# Shaping a minibinder against dTDP-4-dehydrorhamnose 3,5-epimerase

The starting design is a helical minibinder of 75 residues that rests its first and third helices against strands and loops of dTDP-4-dehydrorhamnose 3,5-epimerase from Pseudonocardia.

Target sequence: MQVVATVVPGALLLGPGRTGPGSGPVPDLSMFTLRRRRQPSRGAVHGLHGHLDEPVLVRVLSGAGYTAVIDARPDAGTFGRLAVTLVEDDAMLLVPPGCLYGVQAVAGETVVEVRAAVLPAEREQLRADPDDPDLNIRWLDPRPRRTPDDDRSWDALCSRLGAPPGPRRDRVSLW

Starting design: STKEELKEKIAQALVLYINLGNGGDLEESKKVFKELTKDYKKLKEKAKDDKKLKKKADILKKILDNSKERIKELE

Computed backbone of the complex, before any changes:
């Protein structure tokens, strides 16, 4: 398993194959016992979702997912930082507690599996609209911008977390 | 191998696409775009008879098409 750090601390790209030069230590994944599968249509985005207290493992079983991770940890120096990459070929993205993730299906027949340690969905305490202009995520298949309702607004989320909206971070992780 | 070449060119195209969004040098970006477009045309032909390779070539094309639109926006 190849392990590559993203620009969001603790968010890791996990690829098939052997550990090579520049690969980090393999994380313990035994906690991810619950799974849910999604088959978003081409261009659709699953997310943005996240958990305050728990990590999430996002697996692309087939096809290709253009993925985004946003650091929503209010005490982190990286708060508001965006990492984007392509996840394909049975690769995985480890999302830390306090981070948002989203996956755009950019190939036909894309299958996304979301794994967690505890019971699903009602524990998604972090939500944001993937098309919020305040996030300015440039999805690979273009999507219209829209002003979200407060429960999916980045600005409102920052207020609920007690953090100011950070400057937009345009740094992106590749792998 | 063709698979490894496609993976490398997809990574290079993602760098181009992201740099265009982050205020990268437009003239250098146009140069990189032209070279990757030439690489895509060769790799598309090599991939035409393999379904998995064709899917990778289609992803590369999608990134290049989006890069072209960003270049147009910045001109």
């Amino acid at each position: 398993m190849q392990v590559v750090a993203t620009v969001v601390p603790g968010a890791l790209l996990l690829g098939p194959g052997r550990t090579g030069p520049g690969s980090g230590p393999v994380p313990d994944l035994s906690m991810f016992t619950l799974r849910r599968r999604r088959q978003p249509s081409r261009g659709a985005v699953h997310g943005l979702h996240g958990h305050l207290d728990e990590p999430v493992l996002v697996r692309v079983l087939s096809g290709a997912g253009y993925t985004a991770v946003i650091d929503a940890r209010p005490d982190a120096g990286t708060f508001g930082r965006l990492a984007v990459t392509l996840v394909e070929d049975d690769a995985m993205l480890l999302v830390p507690p306090g981070c948002l993730y989203g996956v755009q299906a950019v190939a036909g027949e894309t299958v996304v599996e979301v794994r967690a340690a505890v019971l699903p969905a009602e524990r998604e305490q972090l939500r944001a609209d993937p098309d919020d202009p305040d996030l300015n995520i440039r999805w690979l298949d273009p999507r219209p911008r829209r002003t979200p309702d407060d429960d999916r607004s980045w600005d409102a989320l920052c207020s609920r977390l007690g953090a100011p909206p950070g400057p937009r971070r345009d740094r992106v992780s590749l792998w | 191998s063709t698979k490894e070449e496609l993976k490398e060119k997809i990574a290079q195209a993602l760098v181009l696409y992201i740099n265009l969004g982050n205020g990268g040098d437009l003239e250098e970006s146009k140069k990189v775009f032209k070279e990757l477009t030439k690489d895509y045309k060769k790799l598309k032909e090599k991939a035409k008879d393999d379904k998995k390779l064709k899917k990778k070539a289609d992803i590369l094309k999608k990134i290049l098409d989006n890069s072209k639109e960003r270049i147009k926006e910045l001109e």

Helix 1 lies against target Val84, Leu140, Val172 and Leu174. Helix 3 meets target Val106 and Leu140, along with several charged side chains. All structures and outcomes here are computed predictions, plausible but untested by experiment.

Each variant is compared with the parent sequence, the best design up to that point. Replacements are always in the binder, and target residues are marked as such.

## Charged positions on helices 3 and 2

Q: Lys62 touches target Val106 and Leu140 and pairs with target Asp141, but sits near the positive target Arg42. What does K62D do?

A: Predicted binding is about the same, and the parent sequence stays. Asp62 pairs with target Arg42 instead, so one salt bridge probably just substitutes for another.

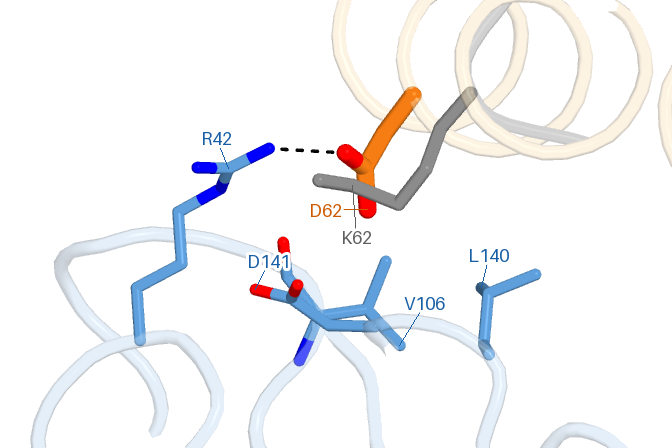
K62D is shown with the old side chain in gray, the new one in orange, and target Arg42, Val106, Leu140 and Asp141 in blue. Only one of the repeated predictions is pictured each time, with dashes for its possible hydrogen bonds; the text counts only contacts that most of the models share.

Q: Glu27, on helix 2, has no lasting contact with the target. How does E27K fare?

A: The prediction hardly moves, and the replacement is dropped. Lys27 makes no lasting contact either, which likely explains the indifference.

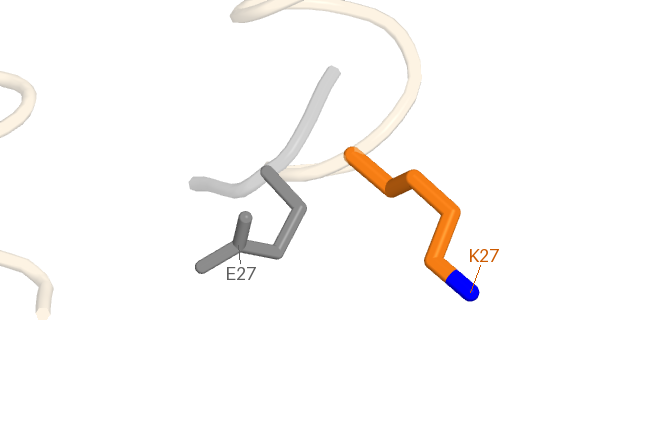
E27K is shown, with no target residue near enough to draw.

## Around target Leu140, Ala107 and Arg138

Q: Ala11 has no stable contact, Tyr17 touches target Leu140 and hydrogen-bonds to the backbone of target Trp139, and Lys62 pairs with target Asp141. What follows from A11E, Y17W and K62M?

A: This variant is predicted to bind more tightly and becomes the parent sequence. Trp17 hydrogen-bonds to target Tyr66, Met62 lies against target Val106 and Leu140, and Glu11 finds no partner. A larger ring and the removal of a repelling charge may both help, though this variant cannot separate them.

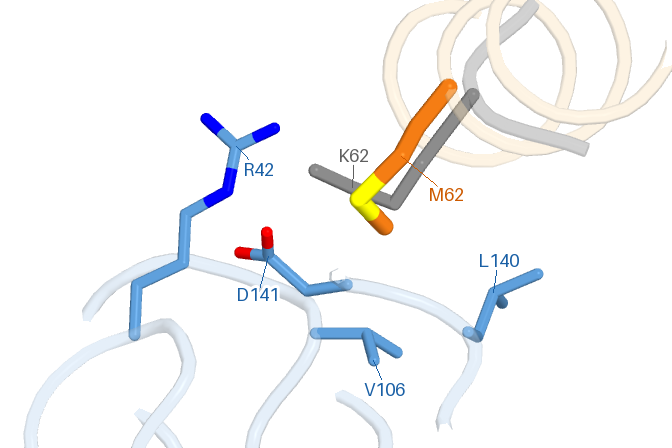
K62M is shown with target Arg42, Val106, Leu140 and Asp141.

Q: Lys55 forms a salt bridge with target Glu109. What happens with K55M?

A: The result is a predicted gain, carried forward. Met55 settles against target Ala107. Exposed salt bridges compete with water, so nonpolar packing may be worth more here.

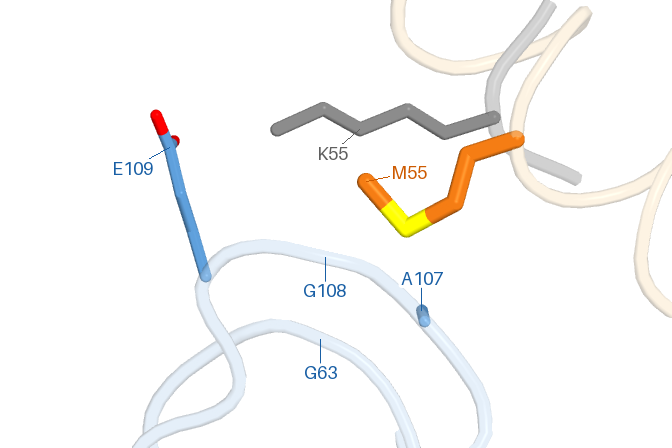
K55M appears beside target Gly63, Ala107, Gly108 and Glu109.

Q: Arg70 leans on target Arg138, which shares its charge. What does R70E bring?

A: Tighter binding is predicted, and Glu70 joins the parent sequence. It forms a salt bridge with target Arg138, presumably turning repulsion into attraction.

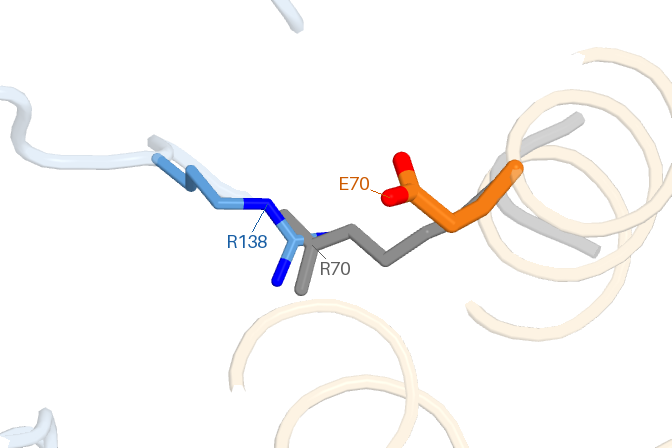
R70E is shown with target Arg138.

Q: Val15 grazes target Leu174, Lys52 has no regular partner, and Ile63 rests on target Leu140. How do V15A, K52E and I63A fare together?

A: They give a predicted gain, and all are kept. Trp17 adds packing with target Trp139, but both alanines make only faint contact and Glu52 sits near the like charge of target Asp89. The contacts do not clearly explain this result.

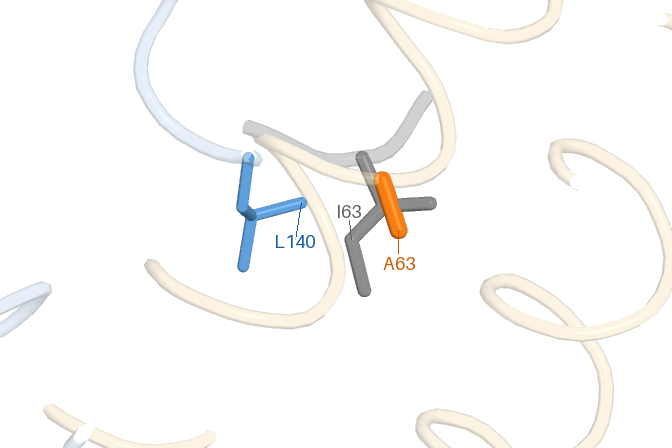
I63A is shown with target Leu140.

## The early turns of helix 1

Q: Lys7 pairs with target Asp89. What is the effect of K7T?

A: Predicted binding holds level, and Lys7 stays. Thr7 loses the salt bridge and only brushes target Thr19, suggesting that the bridge contributes little.

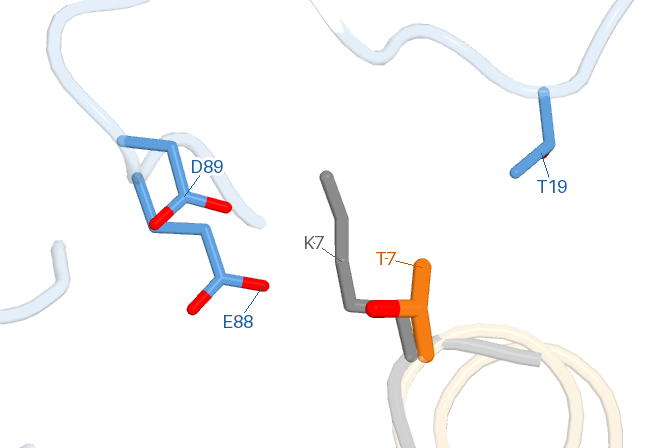
K7T appears with target Thr19, Glu88 and Asp89.

Q: Glu11 lightly touches target Leu174. What about E11N?

A: No real change is predicted, so Glu11 remains. Asn11 skims target Leu174 and Trp175, probably too lightly to matter.

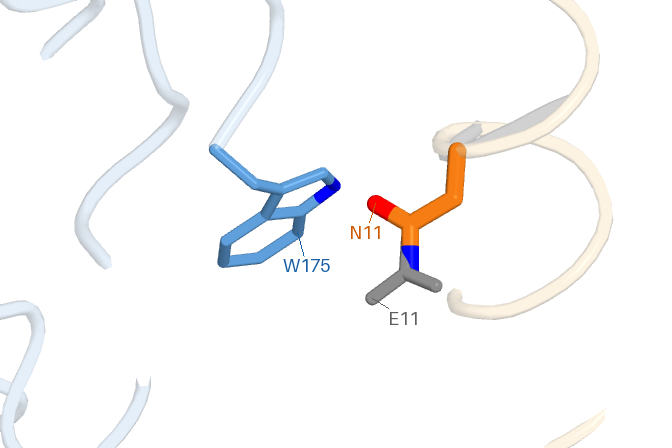
E11N is shown with target Trp175.

## The central patch and its charged rim

Q: Trp17 lies against target Tyr66, Arg138, Trp139 and Leu140; Met55 against target Gly63 and Ala107; and Met62 against target Val106 and Leu140. What do W17Y, M55D and M62K do?

A: The variant is predicted to bind more weakly and is set aside. Tyr17 packs only against target Arg138, Asp55 scarcely reaches the target, and Lys62 again faces target Arg42. Reduced nonpolar packing is a likely shared cause.

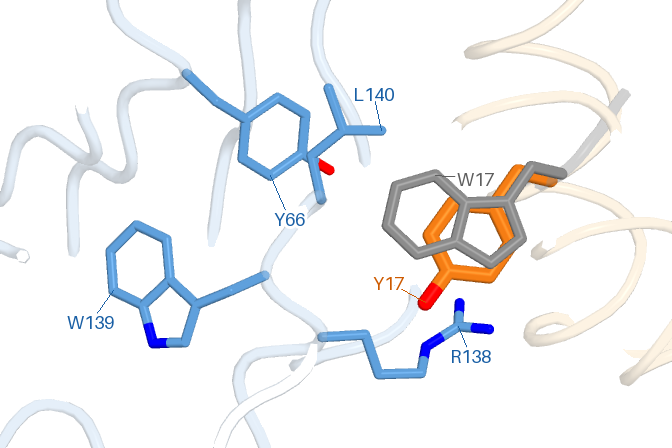
W17Y is shown with target Tyr66, Arg138, Trp139 and Leu140.

Q: Lys56 pairs with target Glu88 and Asp89, Ile59 touches target Val106, and Glu70 pairs with target Arg138. What comes of K56N, I59L and E70D?

A: The prediction matches that of the parent sequence, which stays. Asn56 gives up its salt bridges, Leu59 adds contact with target Ala64, and Asp70 preserves the charge pair. These effects may be small or may cancel.

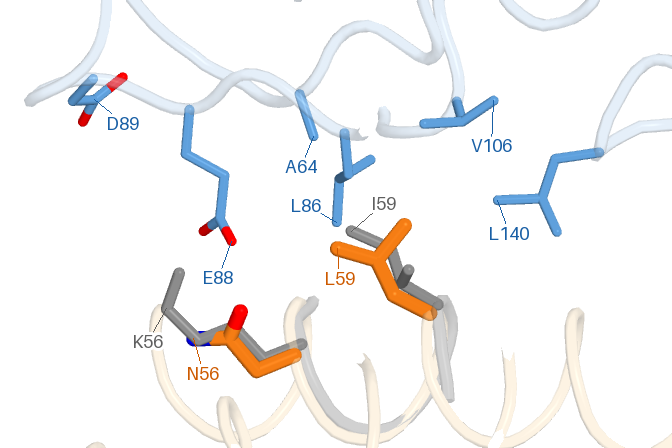
I59L and K56N appear with target Ala64, Leu86, Glu88, Asp89 and Val106.

Q: Trp17 spans target Tyr66 and the target loop from Arg138 to Leu140. How does W17N fare?

A: It is a predicted loss and is not kept. Asn17 holds no lasting contact, probably because its short polar side chain cannot cover the same surface.

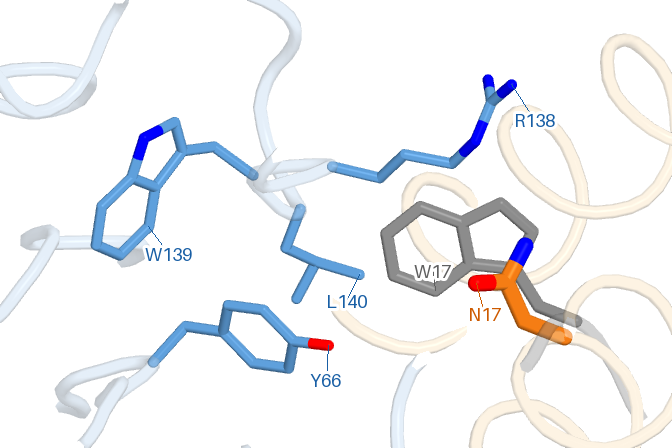
W17N is shown with target Tyr66, Arg138, Trp139 and Leu140.

Q: Met62 packs against target Leu140, Ala63 grazes it, and Asn66 hydrogen-bonds to its backbone. What happens with M62K, A63I and N66F?

A: Binding is predicted to be far weaker, and the parent sequence stands. Ile63 and Phe66 both contact target Leu140, but the backbone hydrogen bond is gone and Lys62 sits near target Arg42. The added bulk apparently cannot compensate, although no single replacement can be blamed.

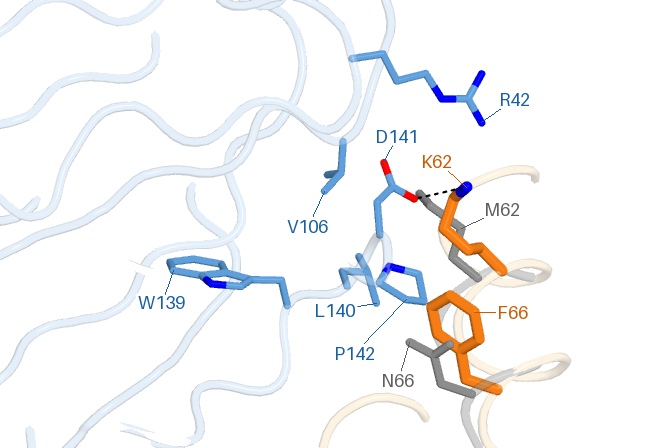
M62K and N66F appear with target Arg42, Leu140, Asp141 and Pro142.

Q: Ala15 brushes target Leu174, Lys56 pairs with target Glu88 and Asp89, and Ile59 meets target Val106. What do A15L, K56R and I59L change?

A: Predicted binding is essentially unchanged, and none is adopted. Leu15 remains peripheral, Arg56 pairs with target Glu88, and Leu59 meets target Val106. Similar chemistry seems to do a similar job.

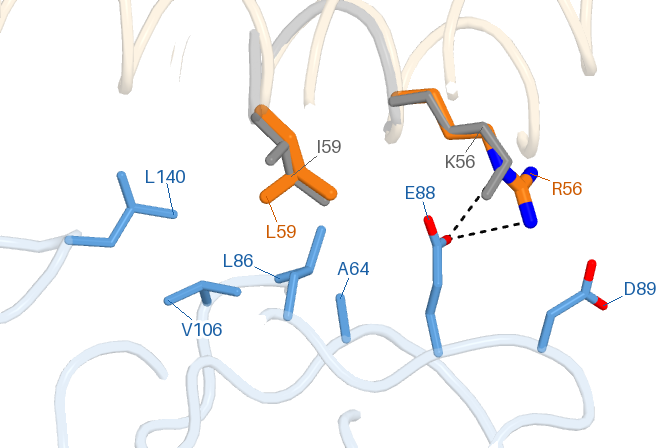
I59L and K56R appear with target Ala64, Leu86, Glu88, Asp89 and Val106.

Q: Lys3 just reaches target Asp89. What does K3R do?

A: Neither gain nor loss is predicted, so Lys3 stays. Arg3 forms a salt bridge with target Asp89, another sign that pairing there may be worth little.

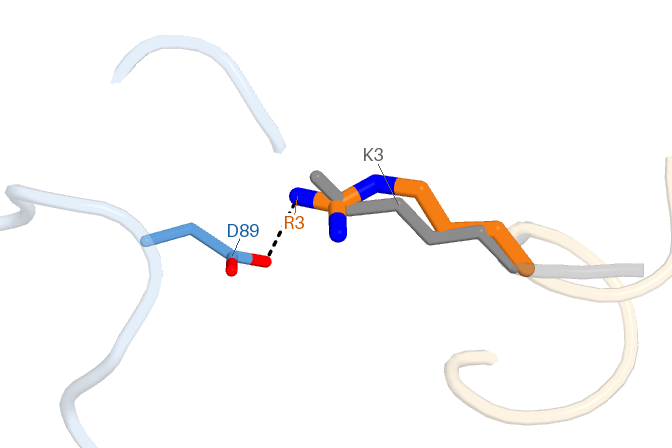
K3R is shown with target Asp89.

## The later turns of helix 1 and neighbouring helix 3

Q: Trp17 contacts target Tyr66, Arg138, Trp139 and Leu140. How does another aromatic replacement, W17F, compare?

A: This variant is predicted to bind more weakly and is discarded. Phe17 retains only target Arg138, and Asn22 loses hydrogen bonds to target Arg171 and Val172. The site appears to need the reach of tryptophan's double ring.

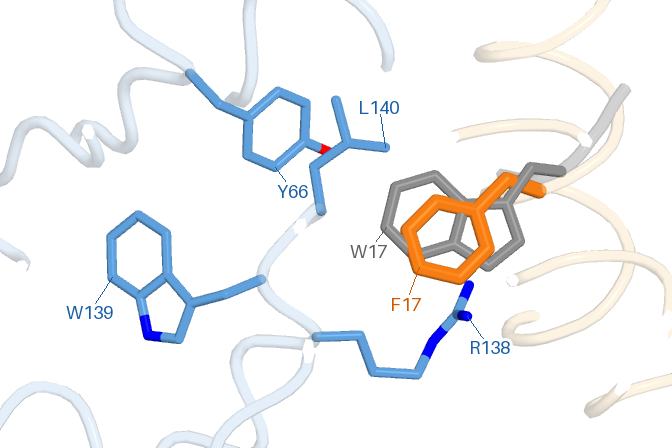
W17F is shown with target Tyr66, Arg138, Trp139 and Leu140.

Q: Leu14 touches target Leu140 and Leu174, Ile18 target Val84 and Val172, and Met62 target Val106 and Leu140. What results from L14F, I18G and M62K?

A: A predicted loss leaves the parent sequence in place. Phe14 additionally reaches target Tyr66 and Leu86, but Gly18 has no side chain to pack and Lys62 lies near target Arg42. Glycine may also destabilize the helix.

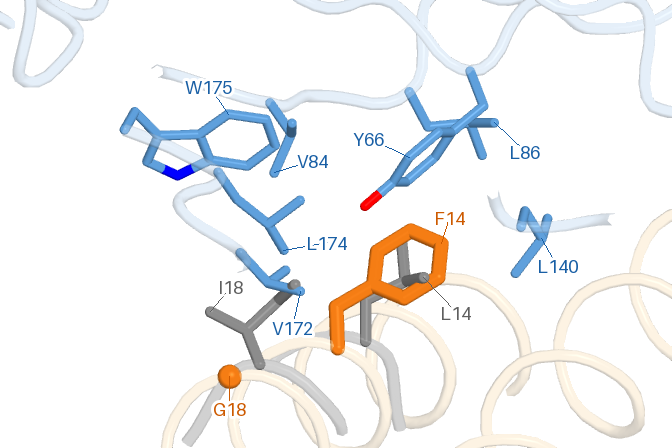
L14F and I18G appear with target Tyr66, Val84, Leu86, Val172 and Leu174.

Q: Trp17 and Met62 share target Leu140, while Ile18 covers target Val84 and Val172. What about W17Y, I18G and M62K?

A: The predicted loss is large, and the variant is dropped. Tyr17 holds only target Arg138, Gly18 makes glancing contact, Lys62 neighbours target Arg42, and Asn22 loses its hydrogen bonds. Helix 1 probably loosens at several points at once.

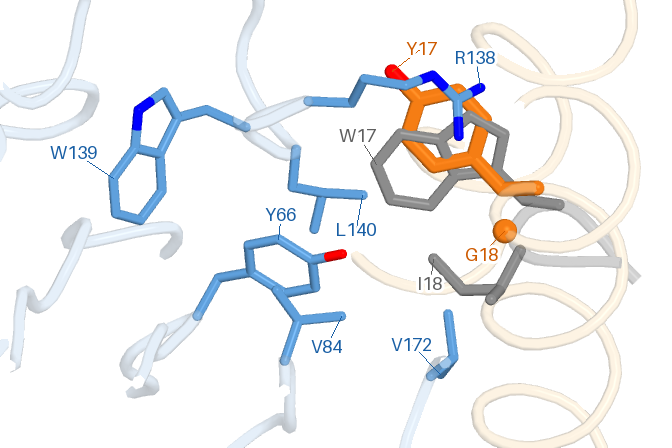
W17Y and I18G appear with target Tyr66, Val84, Arg138, Trp139, Leu140 and Val172.

Q: Asn22 hydrogen-bonds to target Arg171 and Val172, Lys51 pairs with target Glu109, and Ile59 rests on target Val106. How do N22D, K51R and I59H fare?

A: Much weaker binding is predicted, so none is retained. Asp22 loses the hydrogen bonds, Arg51 keeps the salt bridge, and His59 lies against target Leu86 and Val106. The lost bonds and a polar ring on a nonpolar surface are both plausible causes.

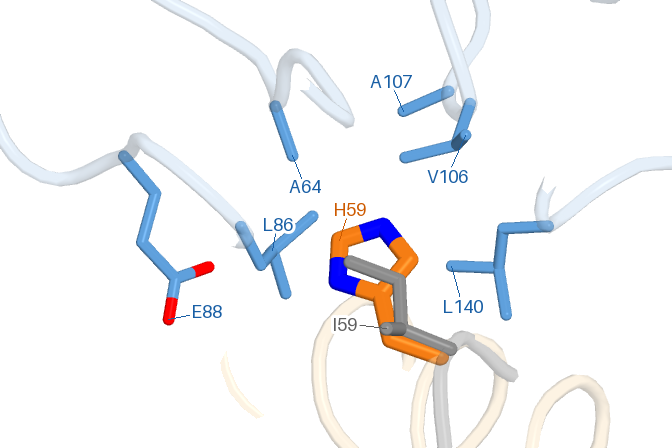
I59H is shown with target Ala64, Leu86, Glu88, Val106, Ala107 and Leu140.

## What the target wants from a binder

The best design carries A11E, V15A, Y17W, K52E, K55M, K62M, I63A and R70E, and is predicted to bind far more tightly than the starting design.

Final sequence: STKEELKEKIEQALALWINLGNGGDLEESKKVFKELTKDYKKLKEKAKDDKELKMKADILKMALDNSKEEIKELE

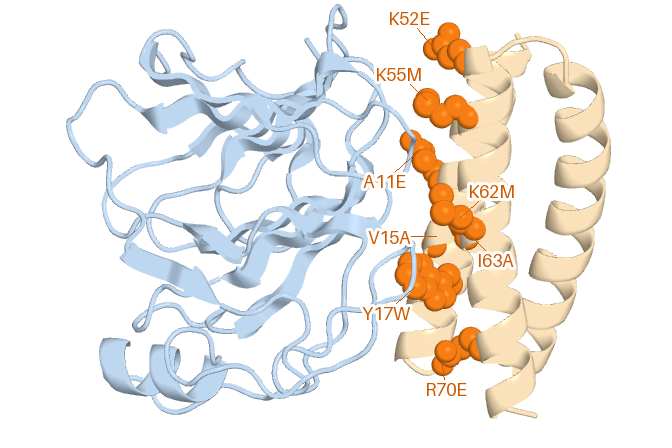
The final complex shows the target in pale blue, the binder in pale orange, and side chains that differ from the start as orange spheres.

On helix 1, the predictions favor tryptophan at position 17, spanning target Tyr66 and the target loop from Arg138 to Leu140. Nonpolar Leu14 and Ile18 and hydrogen-bonding Asn22 complete that face.

On helix 3, they favor methionine at 55 against target Ala107 and an acidic side chain at 70 opposite target Arg138. Isoleucine or leucine at 59, Met62 and the hydrogen-bonding Asn66 also appear suitable. Support for these, as for Leu14, Ile18 and Asn22, comes from combined replacements and is less certain.

The predictions argue against smaller side chains at 17 and arginine at 70. More tentatively, they disfavor Gly18, Asp22, Asp55, His59, Lys62 and Phe66. Adding or removing a salt bridge to target Asp89 makes little predicted difference.